The target is a RelE/ParE family toxin from a Bacteroidales type II toxin-antitoxin system: MINIVWTQSALQTLELVYLQTLRYTKNERIAANLHNKLIKEAEILSTFPNAGSILSTSDKVTLCYRALVVDANYKLIYYIDINEDVIIVAIWDVRQNPDKLIKTIE

The starting design is an 88-residue minibinder: MSAAQLVIIRFKGLAAAMETGRASEETIKSMVDSIIEKMKEVSPEEKKEHEGVFKSMIEVLREPEKNASEKTAELLEHLARQLEELLQ

Backbone model:
């Protein structure tokens, strides 16, 4: 079975999703539900590791990152390592500047 | 948002991951580690304010998990001990 690994960076970006959702909605239940949904949606990659589209990046990024849409506004950013495990490195808000994503994954 | 609230949210994330039955042991370890590190930032005032919630979290961590591997059970017990130590 393919392992799904959340890096510390990915957990930090997941926490930012919770905090931003709580700030905008003023509703802890909505923020918690989104937070938990993103964790649960990531588990599909244990069956379909190639489900995410290959992320087009600059020449300075050496890993082949993929992005999986898990909500209208969010993507899981991950790569598949040499052991074929899925390494989730970030939750990306598609409304943010993509240059900020590049700095996060470098 | 306070450090204590972040500990509580991270614990809810760990519980959600456990409920899937599909979270890797490496993911569980990462979540456990992040909870412990954030708990170190919780002030004495916040520890007293949230003492009941933190103690309830410790009790939940020590309840048998039907689907937990031996390694996952060790990680949950490690978290419980660390939370107790940091509450003192």
């Amino acid at each position: 079975m393919i392992n799904i690994v959340w890096t510390q960076s990915a957990l930090q970006t997941l926490e930012l999703v919770y905090l931003q959702t709580l700030r905008y909605t003023k509703n802890e239940r909505i923020a918690a539900n989104l937070h938990n949904k993103l964790i649960k949606e990531a588990e599909i990659l244990s069956t379909f590791p190639n489900a995410g589209s290959i992320l087009s990046t600059s020449d300075k990024v050496t890993l082949c990152y993929r992005a999986l849409v898990v909500d209208a506004n969010y993507k899981l950013i991950y790569y598949i390592d040499i052991n074929e495990d899925v390494i989730i490195v970030a939750i990306w808000d598609v409304r943010q500047n993509p240059d900020k994503l590049i700095k996060t994954i470098e | 948002m306070s450090a204590a609230q972040l500990v509580i949210i991270r614990f809810k994330g760990l519980a959600a991951a456990m409920e899937t039955g599909r979270a890797s042991e490496e993911t569980i370890k990462s979540m456990v580690d992040s909870i412990i590190e954030k708990m170190k930032e919780v002030s004495p005032e916040e520890k007293k304010e949230h003492e009941g919630v933190f103690k309830s979290m410790i009790e939940v961590l020590r309840e048998p998990e039907k689907n937990a591997s031996e390694k996952t059970a060790e990680l949950l017990e490690h978290l419980a001990r660390q939370l107790e130590e940091l509450l003192q």

The site combines the target's N-terminal strand, N3 to W6, with a helical surface running from Q8 to S46, where hydrophobic residues such as L11, Y18 and I39 lie among charged ones such as E15, K40 and E43. All structures and outcomes here are a model's predictions, plausible but untested by experiment. Each variant carries one binder substitution and is compared with the parent, the best design so far.

## Variant 1: A23I

A23 sits in a binder loop, with no contacts to assign because the starting design cannot be placed reliably. Assuming the binder acquires A23I, the complex is predicted to be far more stable. I23 packs against target I4, suggesting that the larger side chain supplies a hydrophobic anchor. This becomes the parent.

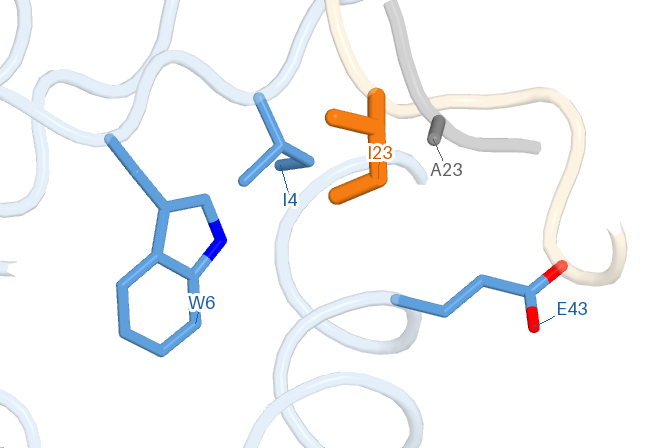
A23I with target I4, W6 and E43, the old side chain in gray, the new in orange and target residues in blue. The close-ups each come from a single predicted structure, whose polar contacts are dashed; the text counts only contacts that most of the models share.

## Variant 2: T27I

T27, in the binder's second helix, rests on target W6 and hydrogen-bonds to its backbone. Per the model, binding after T27I moves sharply downward. No dependable pose remains, probably because isoleucine has no hydroxyl to make that bond.

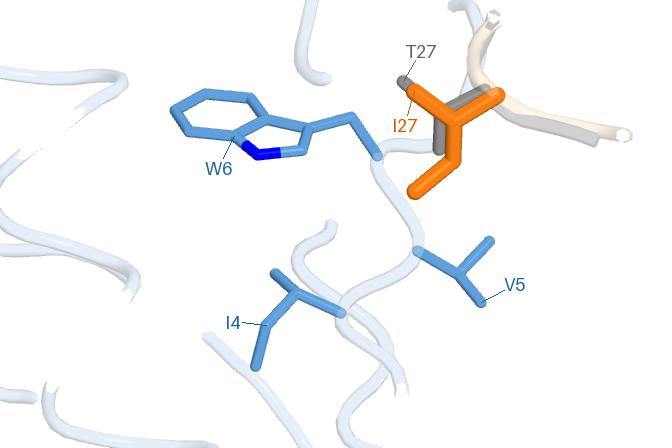
T27I laid onto the parent's pose, with target I4, V5 and W6.

## Variant 3: S30K

S30, a turn further along, only grazes target L11. Predicted affinity following S30K turns out higher. The lysine lies against L11 and hydrogen-bonds to the backbone of target W6, so its length seems to serve both its aliphatic stem and its amine. The parent is now A23I/S30K.

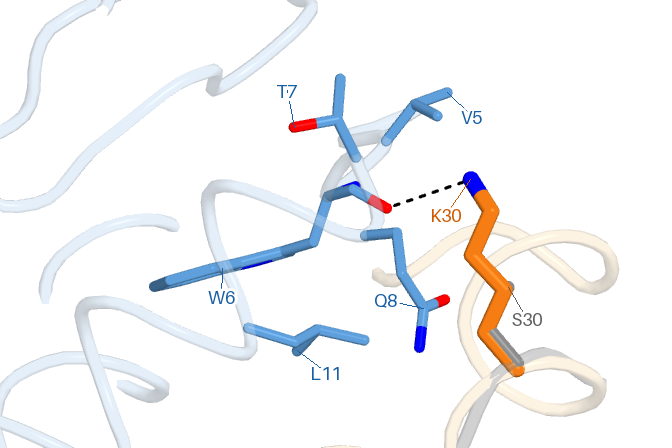
S30K with target V5, W6, T7, Q8 and L11.

## Variant 4: E26D

E26, also in the second helix, makes marginal contact with target V5. In this model, E26D leaves the binder no better or worse at binding. Aspartate is just as peripheral, which may explain the tolerance, although binder S24 loses a hydrogen bond to the backbone of target I4. The parent keeps E26.

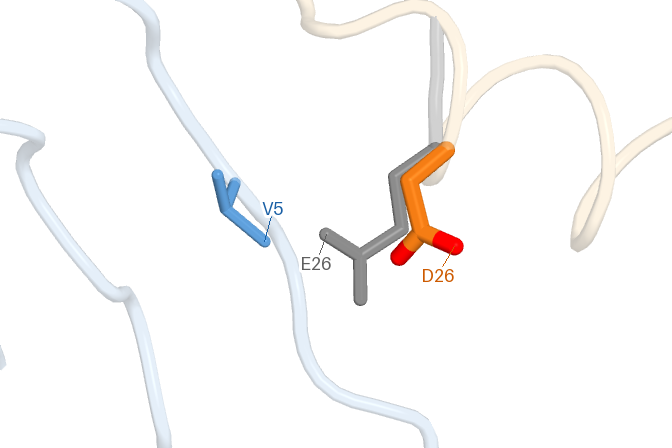
E26D with target V5.

## Variant 5: R22T

In the binder loop, R22 lies against target M1, E43 and S46 and shares a main-chain hydrogen bond with target I4. With R22T, the complex is expected to be less stable. Threonine keeps that bond and the S46 contact but gives up M1 and E43, presumably for lack of reach. Binder Q5 also loses its hydrogen bond to target Y18.

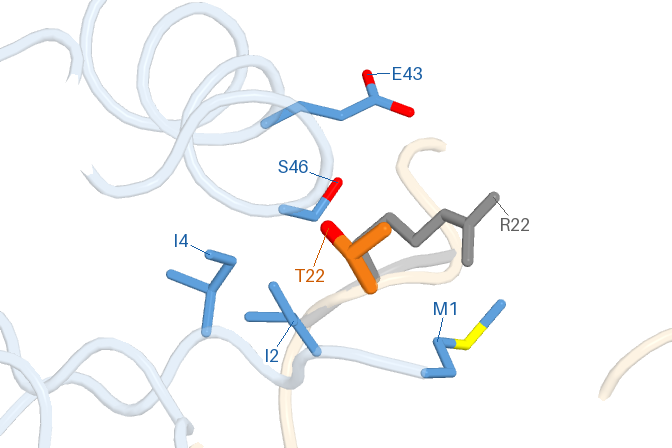
R22T with target M1, I2, I4, E43 and S46.

## Variant 6: T20V

T20, in the same loop, touches target K40 and E43. Modelled binding after T20V moves strongly upward. Valine packs against target I39 and E43; binder G21 gains a backbone hydrogen bond to E43 and binder K30 a contact with target T7, while R22 releases E43. Exchanging a hydroxyl for a methyl likely suits the hydrophobic I39 and lets the loop settle. The parent becomes T20V/A23I/S30K.

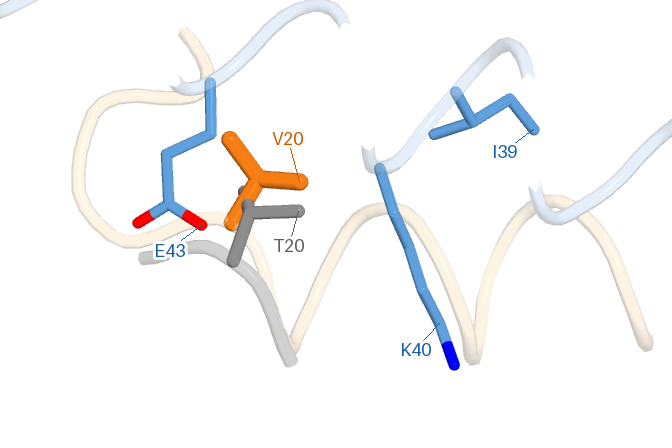
T20V with target I39, K40 and E43.

## Variant 7: I9L

I9, in the binder's first helix, nestles among target Y18, A32 and H35. Computed affinity following I9L turns out much lower, and the binder can no longer be placed with confidence. Since leucine has the same volume and different branching, this patch appears to select for shape.

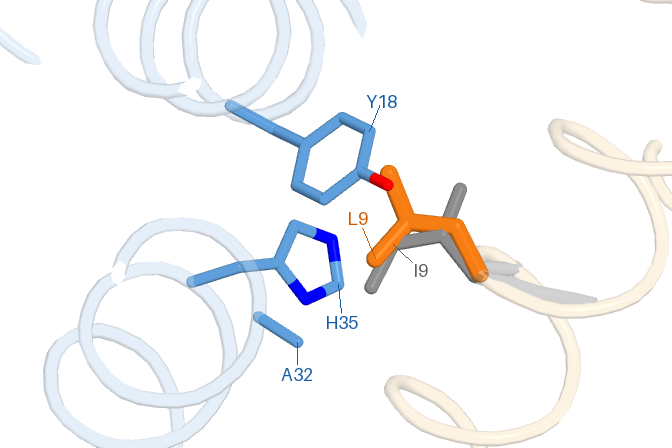
I9L laid onto the parent's pose, with target Y18, A32 and H35.

## Variant 8: R10L

The neighbouring R10 forms a salt bridge with target E15. In this model, R10L leaves the binder far worse at binding, with no well-defined pose. Leucine cannot pair with a carboxylate, so the first helix probably loses an important tether.

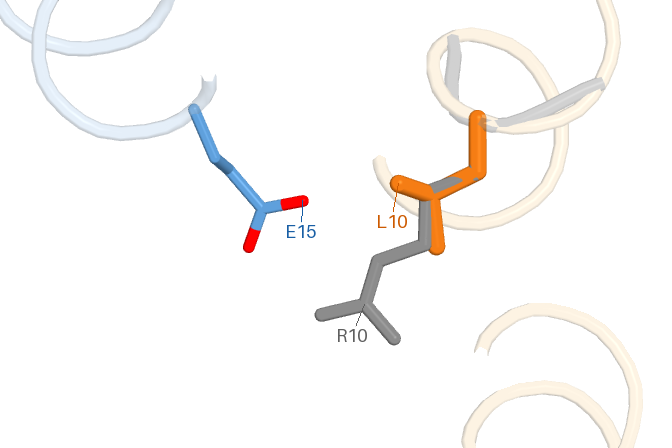
R10L laid onto the parent's pose, with target E15.

## Variant 9: M31Q

M31, in the binder's second helix, leans on target L11. Assuming the binder acquires M31Q, the predicted complex is much less stable. Glutamine still contacts L11, but the binder adopts a different pose. A polar amide is likely a poor replacement for methionine against a leucine, despite the similar length.

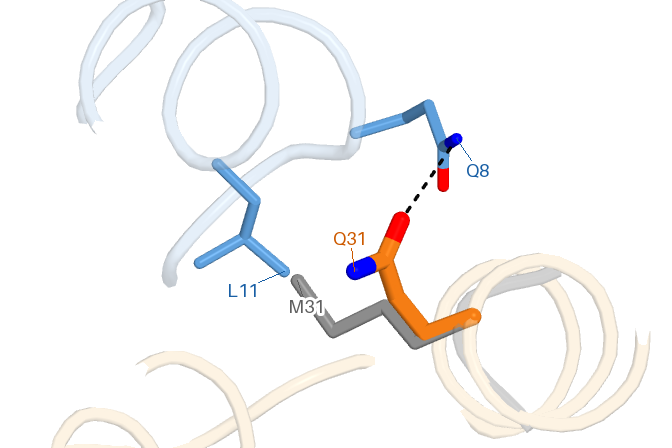
M31Q with target Q8 and L11, the parent laid onto the variant's pose.

## Variant 10: R22K

In the current parent, loop residue R22 contacts target M1, N3 and S46 and retains its main-chain bond to I4. Per the model, binding after R22K moves downward. Lysine preserves all of these except N3; nearby, binder G21 loses its bond to target E43, while V20 picks up target K40. Positive charge alone seems insufficient, and arginine's longer reach and broad guanidinium may seat the loop better.

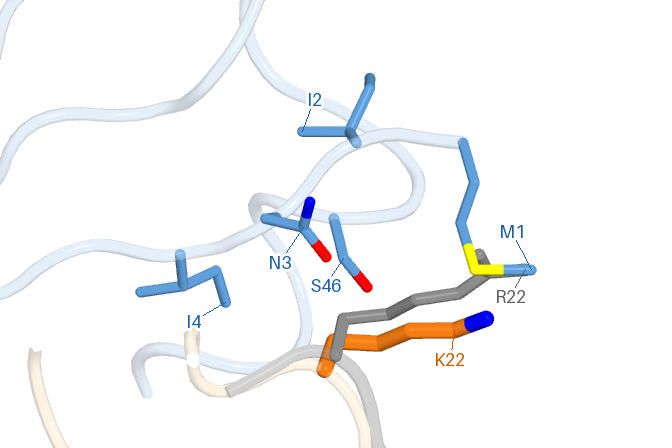
R22K with target M1, I2, N3, I4 and S46.

## Variant 11: T27V

Binder T27 still packs against target W6 and bonds to its backbone. Predicted affinity following T27V turns out far lower, and the pose becomes uncertain. Valine nearly reproduces threonine's shape, which points to the hydroxyl as the feature that matters.

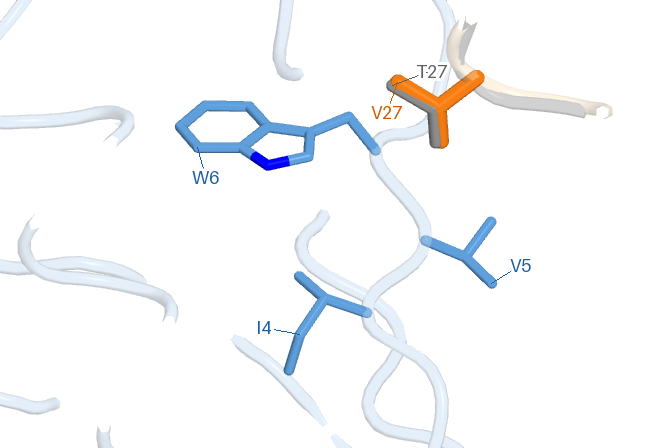
T27V laid onto the parent's pose, with target I4, V5 and W6.

## Variant 12: I9M

This substitution replaces the first-helix isoleucine that meets target Y18, A32 and H35. In this model, I9M appears to leave the binder much worse at binding. No reliable placement emerges. Methionine is hydrophobic but, like leucine, lacks the beta branch that presumably fits this patch.

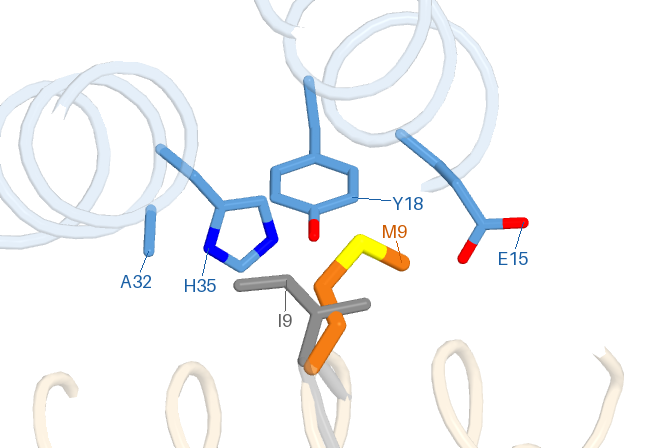
I9M laid onto the parent's pose, with target E15, Y18, A32 and H35.

## Variant 13: I23R

I23 in the binder loop rests against target I4. With I23R, the complex is expected to be far less stable. As with alanine here, the model finds no convincing pose, suggesting that the position needs nonpolar bulk, which a long, charged side chain supplies poorly.

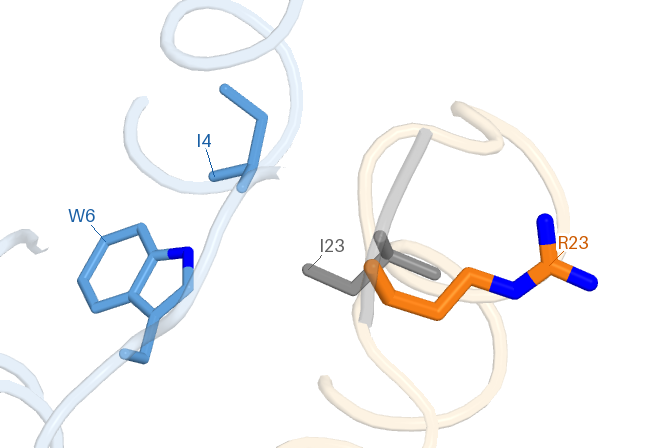
I23R laid onto the parent's pose, with target I4 and W6.

## Variant 14: T27W

Here tryptophan replaces the second-helix threonine that touches target W6 and bonds to its main chain. Modelled binding after T27W drops steeply, and the placement is too uncertain to read contacts from. The indole probably cannot reproduce the small hydroxyl's bonding geometry, and it may crowd the strand.

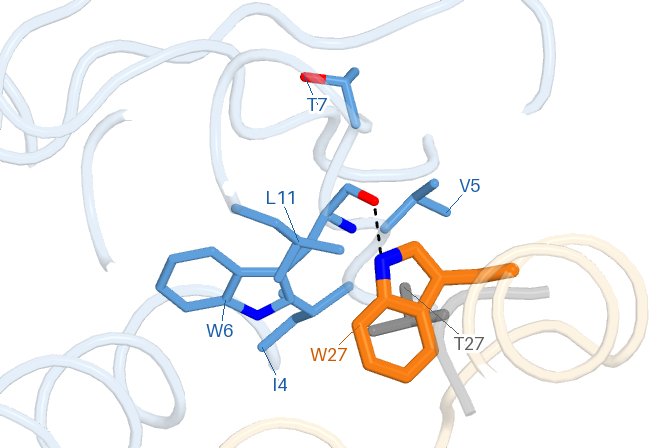
T27W with target I4, V5, W6, T7 and L11.

## Variant 15: M31S

Binder M31 gives the second helix a hydrophobic contact with target L11. Computed affinity following M31S turns out much lower. The pose changes, leaving serine brushing target T62 and L63, outside the site. Short and polar, it seems unable to hold the helix against L11.

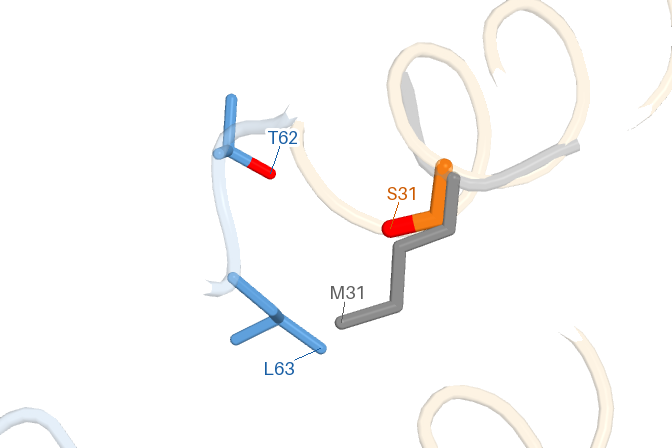
M31S with target T62 and L63, the parent laid onto the variant's pose.

## Variant 16: L6V

L6, in the binder's first helix, lies against target E15. In this model, L6V leaves the binder far worse at binding. Valine scarcely reaches E15, and further away binder G21 loses its bond to target E43 and K30 its contact with target T7. The shorter side chain may let the binder shift, though the local contacts alone do not explain so large an effect.

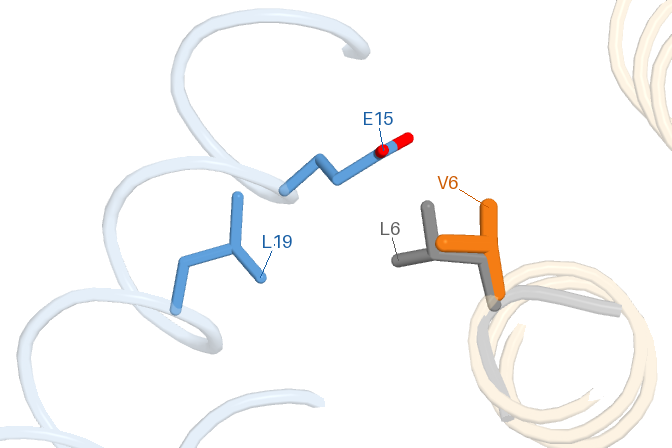
L6V with target E15 and L19.

## Variant 17: M31W

Tryptophan takes the place of the second-helix methionine that contacts target L11. Assuming the binder acquires M31W, the complex is predicted to be less stable. The ring reaches target L11, L14 and I39, while target K40 exchanges its contact with binder A16 for one with V20. The added packing does not account for the decline; perhaps the bulk disturbs the surrounding fit. The penalty is milder than with glutamine or serine, consistent with a hydrophobic position.

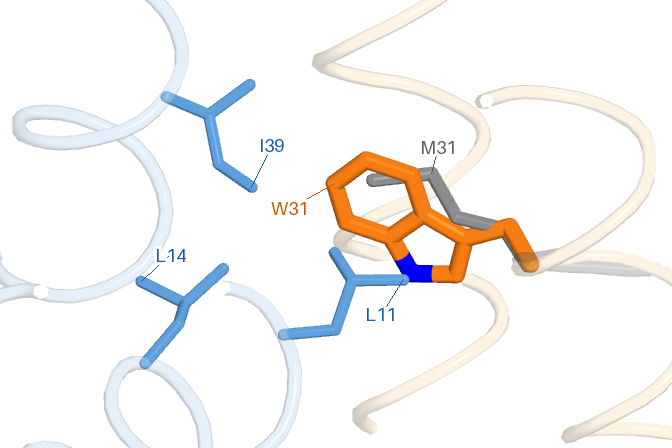
M31W with target L11, L14 and I39.

## What the target wants

The best design is T20V/A23I/S30K, which has a confidently modelled interface and is predicted to bind far better than the start: MSAAQLVIIRFKGLAAAMEVGRISEETIKKMVDSIIEKMKEVSPEEKKEHEGVFKSMIEVLREPEKNASEKTAELLEHLARQLEELLQ

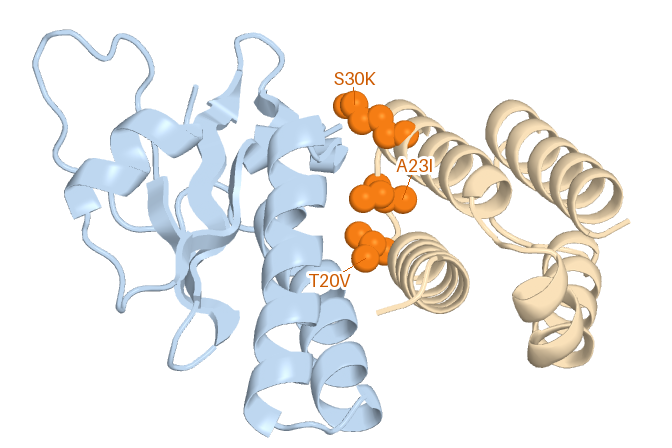
The final complex, with the target in pale blue, the binder in pale orange and the side chains of T20V/A23I/S30K as orange spheres.

The predictions favor a binder loop that pairs with the target's N-terminal strand, through main-chain bonds from R22 and S24 to target I4. Branched hydrophobic residues support it, with I23 against target I4 and V20 against target I39. Arginine is preferred at 22 over lysine or threonine, and both alanine and arginine are best avoided at 23.

In the binder's second helix, they favor side chains that hydrogen-bond to the backbone of target W6: threonine at 27 and lysine at 30. The same threonine-to-valine change that helps at 20 is very costly at 27, so it pays to check what a hydroxyl is doing before removing it. Position 31 does best with methionine against target L11, ahead of bulky or polar replacements, while peripheral position 26 accepts either acid.

In the first helix, the model prefers isoleucine at 9 against target Y18, A32 and H35, with leucine at 6 and arginine at 10 both engaging target E15. Even conservative hydrophobic swaps at 6 and 9 carry large predicted penalties. Binder K12 and E19 add salt bridges to target E28 and K40, and binder M1 and A16 add packing, though no variant tests how much these contribute.